User: A leucine in a loop of this target, a Burkholderiaceae peptidase, lies against both the helix and the loops of a 65-residue minibinder. How do substitutions in the binder change that interface?

The target is: MSVRQLCAAVALILAAGLSNAQGGTSEARLSPAGFAGRWVVTDVVAYSTISAGIPEAKRILGQVLTISPKGIEFSNQNCTPHDGFLVSEVDSAAKLKELYDVYPPDVGLPARTTLLDSANCTAVFRMADNRIAFGWNGVMVRAMREK

The starting binder is: MEMTFKELEKKLKKVADDRGEKFKKVKQKFPDGSVYPSFEVTDKEGTVYKLNVEVFPGDDDYKLN

Structure prediction before any mutation:
């Protein structure tokens, strides 16, 4: 708040192109951003190499994925991200192949998309303002915002 | 508990209606002559999202009556 802090902030701002990747901001930067809310599973679009198959798909259809700063709640399970969330832009084809061995046309993702990521919780792909995709027990699903 | 085709139709229609999006049931014809219902959701931008119905074609819970 003092002049001394302003001088330090100016120097840190010049290094900000380097240091934003170091997670200098705390709780607010680790939030789920525009992913927060309730998302109802609408359909199944792919199965990864190892999946729980059609019985699991039928079980999770119509269920609600809840995303909040505290974590992700789905299918009677709660996941608290150990280091919070990271929101980033990714190449959809590369990321889908890496995580699930599936293709973007099968899921309906744009070529580049926003990913909600964390060290220990399921990754969530943005399709549109009110549509997401995610995997659960090897079942790739799409969801729409409930509210 | 497993969602049936009929229950999913009802739930998704309500969600779409509450958001001002269009929910549409269409007919899908297969080469063997069978006909199954299918779903489409159209958002405010006009983008049509087709639902994958392969999970349900074997279900007796939803048939064309």
């Amino acid at each position: 708040m003092s002049v001394r802090q302003l001088c330090a902030a100016v120097a840190l701002i010049l290094a900000a192109g380097l240091s934003n990747a170091q997670g200098g901001t705390s709780e607010a930067r680790l939030s789920p951003a525009g992913f927060a809310g309730r998302w109802v599973v609408t359909d199944v679009v792919a199965y990864s190499t190892i999946s729980a198959g059609i019985p699991e798909a039928k079980r999770i259809l119509g269920q609600v994925l809840t995303i909040s700063p505290k974590g992700i709640e789905f299918s009677n399970q709660n996941c608290t991200p150990h280091d919070g969330f990271l929101v980033s832009e990714v190449d959809s084809a590369a990321k889908l192949k890496e995580l699930y061995d599936v293709y973007p046309p099968d899921v309906g993702l744009p070529a580049r998309t926003t990913l909600l990521d964390s060290a220990n919780c399921t990754a969530v792909f943005r399709m549109a303002d009110n549509r997401i995709a995610f995997g659960w027990n090897g079942v790739m699903v799409r969801a729409m915002r409930e509210k | 508990m497993e969602m049936t085709f009929k229950e999913l139709e009802k739930k998704l229609k309500k969600v779409a209606d509450d958001r001002g999006e269009k929910f549409k049931k269409v007919k899908q014809k297969f080469p063997d002559g069978s006909v199954y219902p299918s779903f489409e959701v159209t958002d405010k931008e006009g983008t049509v999202y087709k639902l994958n119905v392969e999970v349900f074609p074997g279900d007796d819970d939803y048939k064309l009556n």

Model: That leucine is target Leu61, beside a strand surface that includes Val40, Thr42 and Met144. Every structure and binding outcome here is computed, not measured. Each mutant is compared with the baseline, the best design so far.

User: Does G58D outperform the starting design?

Model: Yes, it is predicted to bind better, and it becomes the baseline. Neither glycine nor aspartate at this loop position touches the target steadily, and binder Asp59 loses its salt bridge to target Lys58. The contacts do not explain the gain.

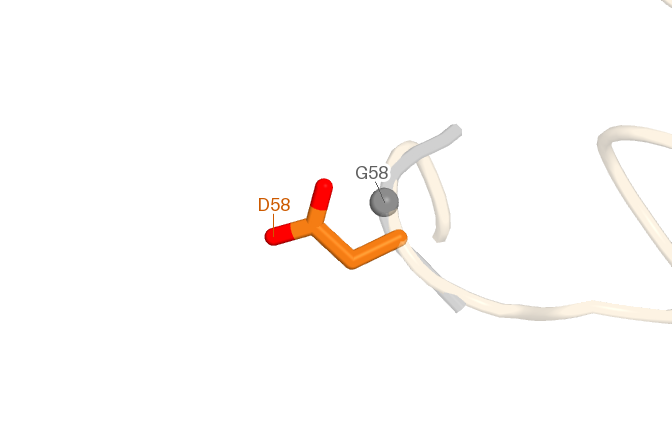
G58D, with no target residue near enough to draw; close-ups show old side chains in gray, new ones in orange and target residues in blue. Here and below, any dashes link polar atoms that lie close in one sampled model; the description keeps to bonds found in a majority of the models.

User: Evaluate the effect of E2Q with L12M.

Model: Predicted affinity decreases sharply. Gln2 adds a hydrogen bond to the backbone of target Pro55, and Met12, in the helix, reaches target Met144 as well as Thr42. However, binder Lys11 loses its hydrogen bond to the backbone of target Gly62. Neither substitution can be blamed alone.

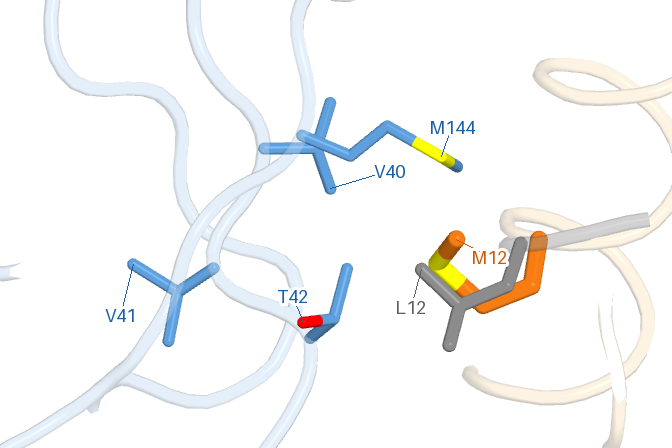
L12M beside target Val40, Val41, Thr42 and Met144.

User: Is K11F with L51M a gain or a loss?

Model: Seemingly a heavy loss, with no reliable complex predicted. In the baseline, binder Lys11 bonds to target Gly62, and binder Leu51 rests on target Thr42 and Asp43. Phenylalanine cannot donate that hydrogen bond and methionine is more flexible than leucine, so either could contribute.

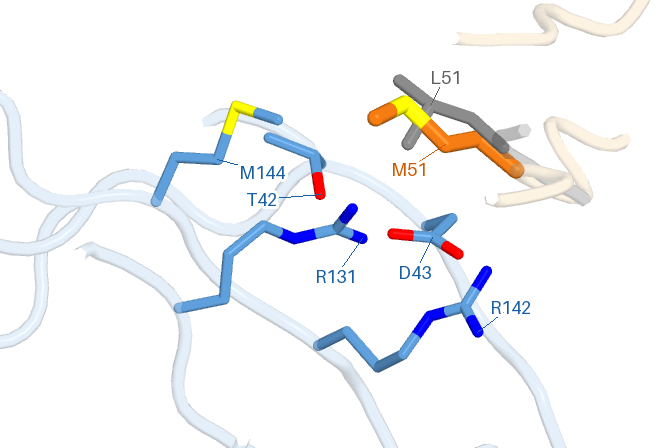
L51M near target Thr42, Asp43, Arg131, Arg142 and Met144.

User: Is L8I with D43Q expected to keep, gain or lose binding?

Model: It is likely to lose a great deal, and its placement on the target becomes uncertain. Binder Leu8 normally packs against target Leu61, while the binder's Asp43 only grazes target Asn130. Isoleucine branches nearer the backbone and may fit the helix poorly, though the two changes are not separated.

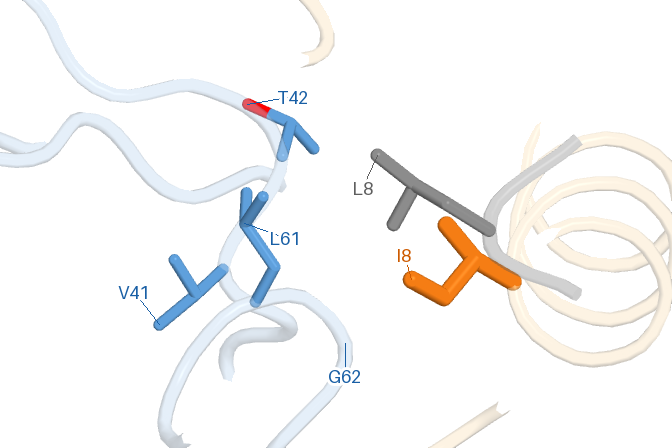
L8I near target Val41, Thr42, Leu61 and Gly62.

User: What happens to affinity with L8F and V41R?

Model: Predicted affinity falls steeply, again without a trustworthy pose. A bulky ring replaces the leucine facing target Leu61, and a long, charged side chain replaces a strand valine that brushes target Met144. Either might disturb the fit or the fold.

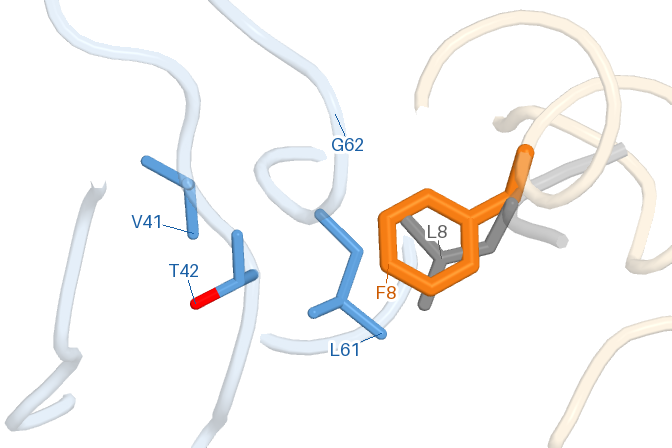
L8F near target Val41, Thr42, Leu61 and Gly62.

User: Is binding preserved, improved or reduced by F56L?

Model: Reduced, in the prediction. The ring of binder Phe56 lies against target Lys58 and Leu61, which the smaller leucine hardly reaches. Binder Met3 also loses its backbone hydrogen bond to target Lys58 and its contact with Leu61, suggesting that this end of the interface loosens.

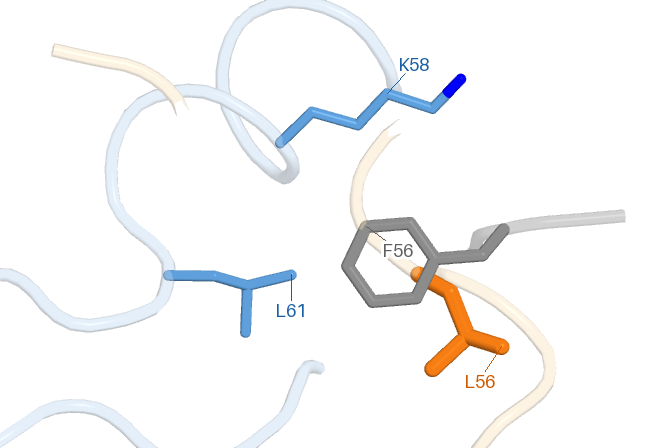
F56L beside target Lys58 and Leu61.

User: Does E21A with F56Y outperform the baseline?

Model: No, it is predicted to underperform badly. Alanine removes the hydrogen bond from binder Glu21 to target Asn130, while Tyr56 leaves target Lys58 and only skims Leu61. Binder Val15 also comes off target Met144, so separate parts of the interface are affected.

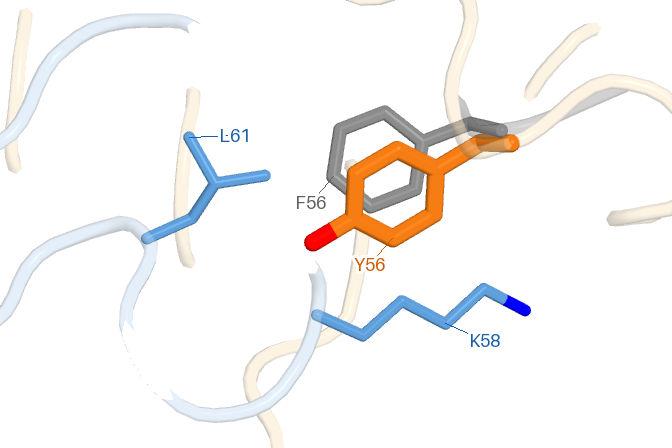
F56Y beside target Lys58 and Leu61.

User: Evaluate the effect of K50D.

Model: Predicted affinity decreases. Either residue at this strand position makes the same backbone hydrogen bond to target Arg142, so the contacts give no reason. A negative charge near target Asp43, or aspartate's poor fit in strands, might be responsible.

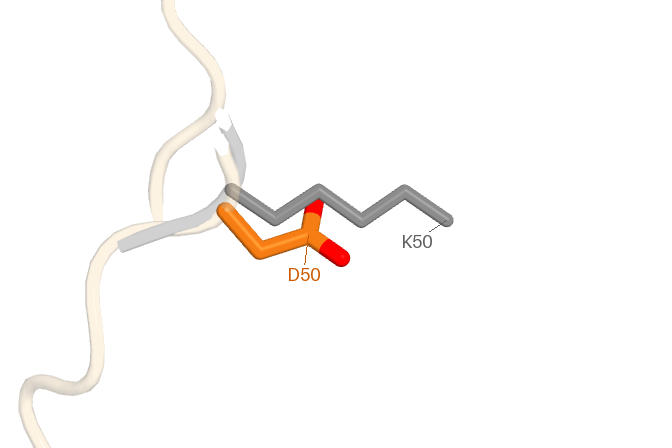
K50D, with no target residue close enough to show.

User: Is V15I with L51Y a gain or a loss?

Model: Seemingly a large loss, as the prediction finds no convincing way to dock it. Binder Val15 normally sits against target Val40, Met144 and Glu146, and binder Leu51 against target Thr42 and Asp43. Both replacements are larger, so crowding is plausible at either site.

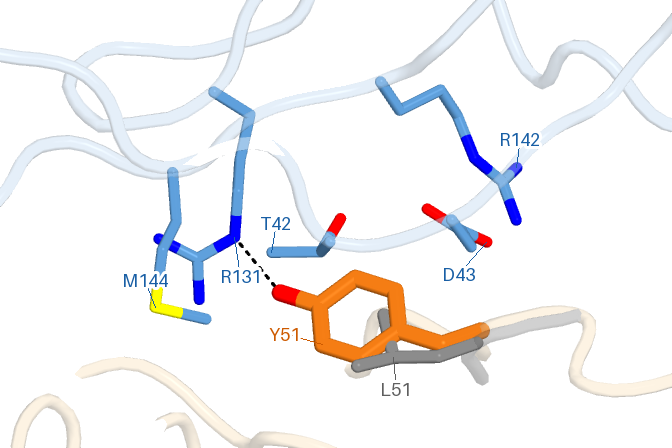
L51Y near target Thr42, Asp43, Arg131, Arg142 and Met144.

User: Should R19N with F56L keep, gain or lose binding?

Model: It is likely to gain, and both substitutions enter the baseline. Binder Arg19, in the helix, puts a positive charge close to target Arg145. Asparagine removes that charge, keeps the hydrogen bond to Arg145's backbone, adds one to target Asn130, and packs against target Met144 and Lys147. Leu56 still makes little contact. Since F56L alone does worse on the same baseline, the gain probably comes from R19N.

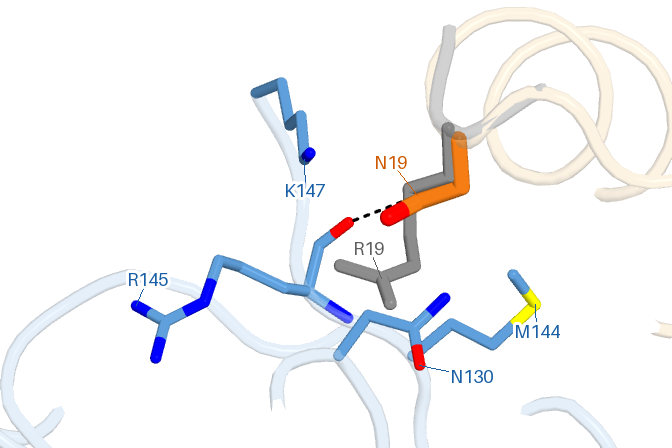
R19N with target Asn130, Met144, Arg145 and Lys147, the old binder overlaid on the new pose.

User: What happens to affinity with L8A?

Model: It is predicted to fall drastically, leaving no dependable pose. This single change points directly to binder Leu8. Alanine is presumably too short to cover target Leu61 or support the surrounding packing.

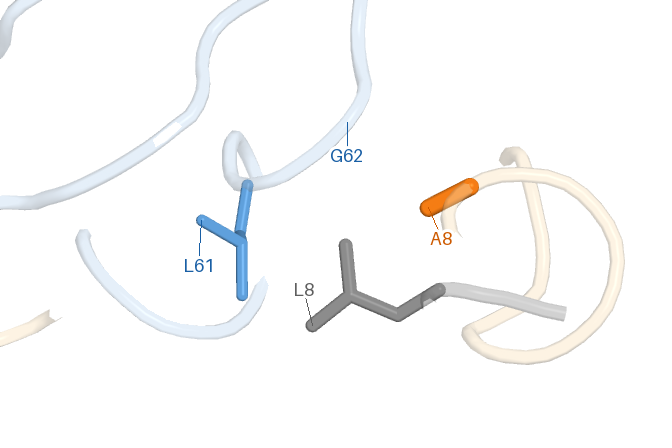
L8A near target Leu61 and Gly62.

User: Is binding preserved, improved or reduced by M1L with N19L?

Model: Roughly preserved in the prediction, so the baseline stays. Binder Leu1 keeps the backbone hydrogen bond to target Gln63. Leu19 touches target Asn130 but gives up asparagine's hydrogen bonds, while binder Lys50 and Leu51 regain contacts with target Arg142 and Thr42. Shedding arginine's charge at position 19 may therefore matter more than those hydrogen bonds.

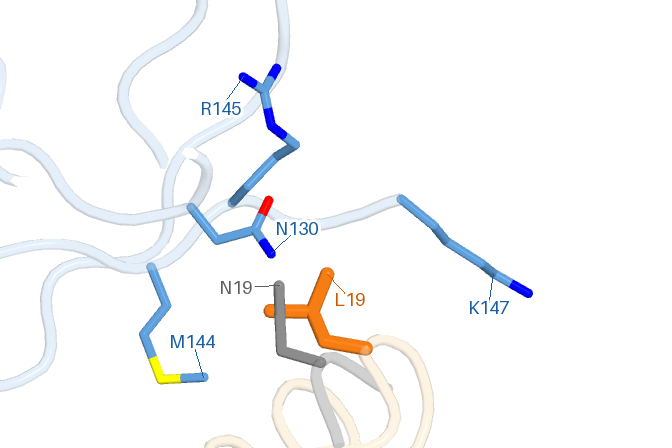
N19L beside target Asn130, Met144, Arg145 and Lys147.

User: Does E54K with L56D outperform the baseline?

Model: Yes, it is predicted to bind better, and both are carried forward. Binder Glu54 rests on target Ile54, whereas Lys54 makes a backbone hydrogen bond to target Lys58. Asp56 has no lasting contact. Nearby, binder Leu51 and Asn52 gain hydrogen bonds to the backbone of target Val44, and binder Val53 packs against that valine. The loop seems to settle better, though neither substitution can take the credit alone.

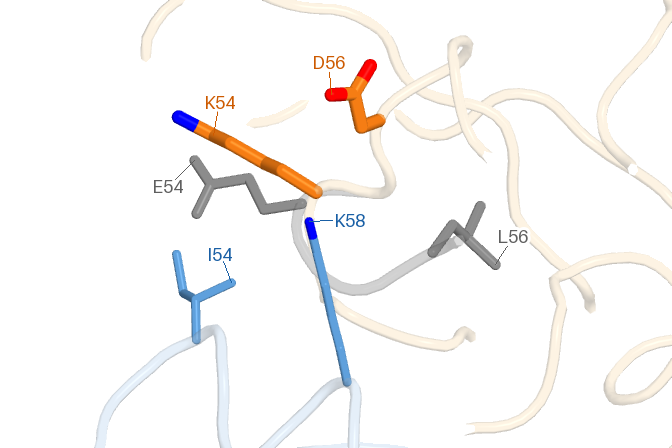
E54K and L56D with target Ile54 and Lys58.

User: Evaluate the effect of N52V.

Model: Predicted affinity decreases greatly. Binder Asn52 hydrogen-bonds to the backbone of target Val44. Valine bonds to target Asp43 and Val44 through its own backbone, but lacks the side-chain amide. Farther away, binder Lys11 loses a salt bridge to target Glu146, and binder Asn19 its bond to target Asn130. The asparagine may help set the whole binder's position.

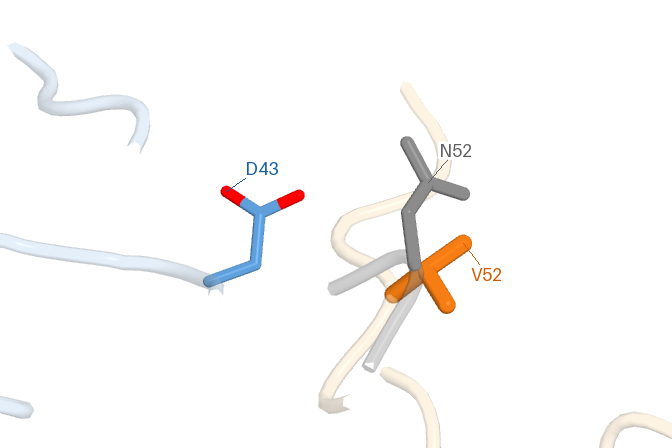
N52V near target Asp43, the old binder overlaid on the new pose.

User: Is M1A with D18E a gain or a loss?

Model: Seemingly neither in the prediction, so neither is kept. Binder Ala1 loses the backbone hydrogen bond to target Gln63, while the longer Glu18 bonds to the backbone of target Lys147, which aspartate scarcely touches. The changes may cancel, or both may matter little.

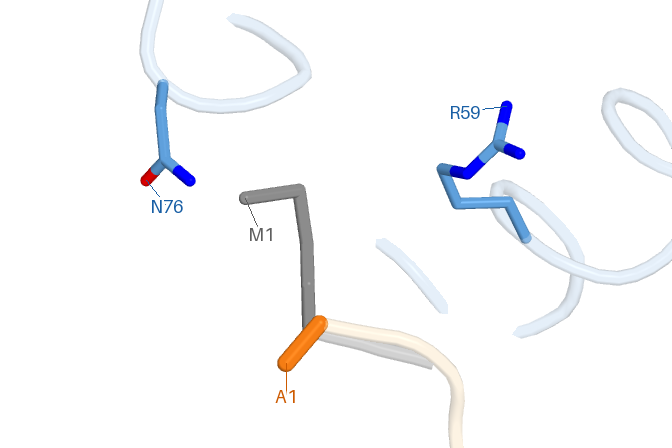
M1A near target Arg59 and Asn76.

User: Should V53A keep, gain or lose binding?

Model: It is likely to lose substantially. Binder Val53 nestles against target Val44, Lys58 and Leu61, while alanine retains only a faint touch on Leu61. Binder Asn19 and Glu21 also lose contacts with target Asn130, so this small hydrophobic anchor appears to steady distant parts of the interface.

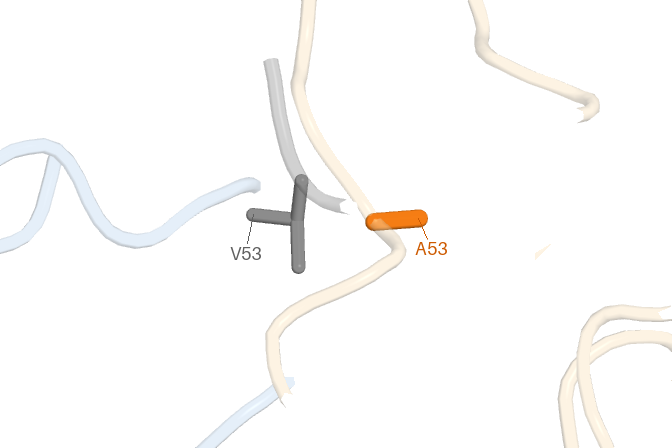
V53A, the old binder overlaid on the new pose, with no target residue near enough to draw.

User: What happens to affinity with E21D and K50R?

Model: Predicted affinity holds about steady, and the baseline is unchanged. Binder Asp21 loses glutamate's hydrogen bond to target Asn130 but keeps the salt bridge to target Arg131 and the contact with Met144. Arg50, like lysine, just brushes target Asp43. Keeping both charges may be enough.

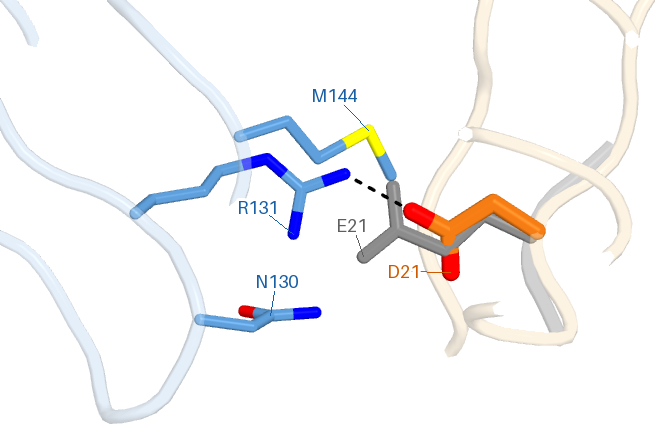
E21D beside target Asn130, Arg131 and Met144.

User: Is binding preserved, improved or reduced by E2R with L8I?

Model: Strongly reduced, in the prediction. Binder Glu2 lies against target Arg59, and arginine there touches target Lys58 too, bringing positive charges together. Ile8 still contacts target Leu61, though perhaps with a poorer fit. Either could be the cause.

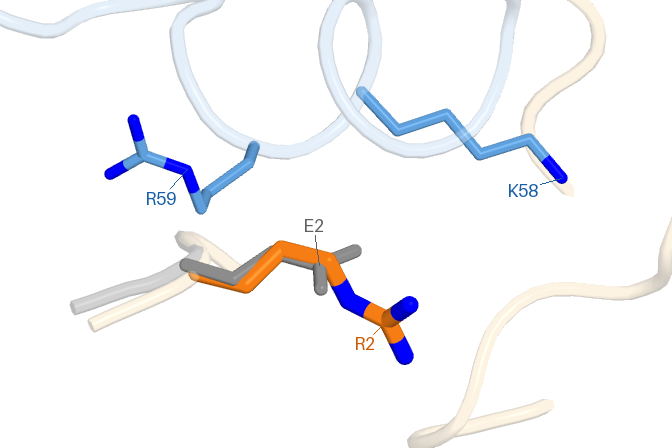
E2R beside target Lys58 and Arg59.

User: Which design is best overall, and what does this target want?

Model: The best carries R19N, E54K, F56D and G58D. Its modelled interface is confident, and it is predicted to bind far better than the start.

Its sequence is: MEMTFKELEKKLKKVADDNGEKFKKVKQKFPDGSVYPSFEVTDKEGTVYKLNVKVDPDDDDYKLN

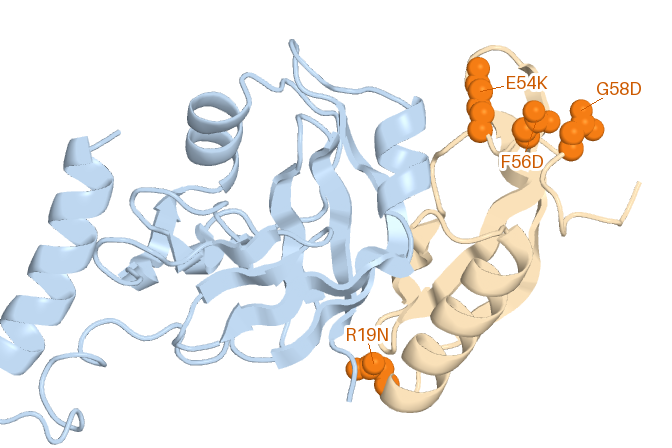
The final complex, with the target in pale blue, the binder in pale orange and side chains that differ from the start as orange spheres.

The predictions favor close-fitting aliphatic side chains around target Leu61, especially binder Leu8 and Val53, and disfavor shrinking either to alanine. Binder Leu12, Val15 and Leu51 continue that hydrophobic surface across target Thr42, Val40, Met144 and Leu61. Bulkier replacements there fare poorly, though only as parts of double mutants.

Among polar contacts, they favor binder Asn52 bonding to the backbone of target Val44, with Lys54 and Asp56 together in the same loop. Binder position 19 suits an uncharged residue near target Arg145, and position 21 an acidic one facing target Arg131. The predictions argue against aspartate at binder position 50, valine at 52 and, less certainly, arginine at 2 beside target Lys58 and Arg59.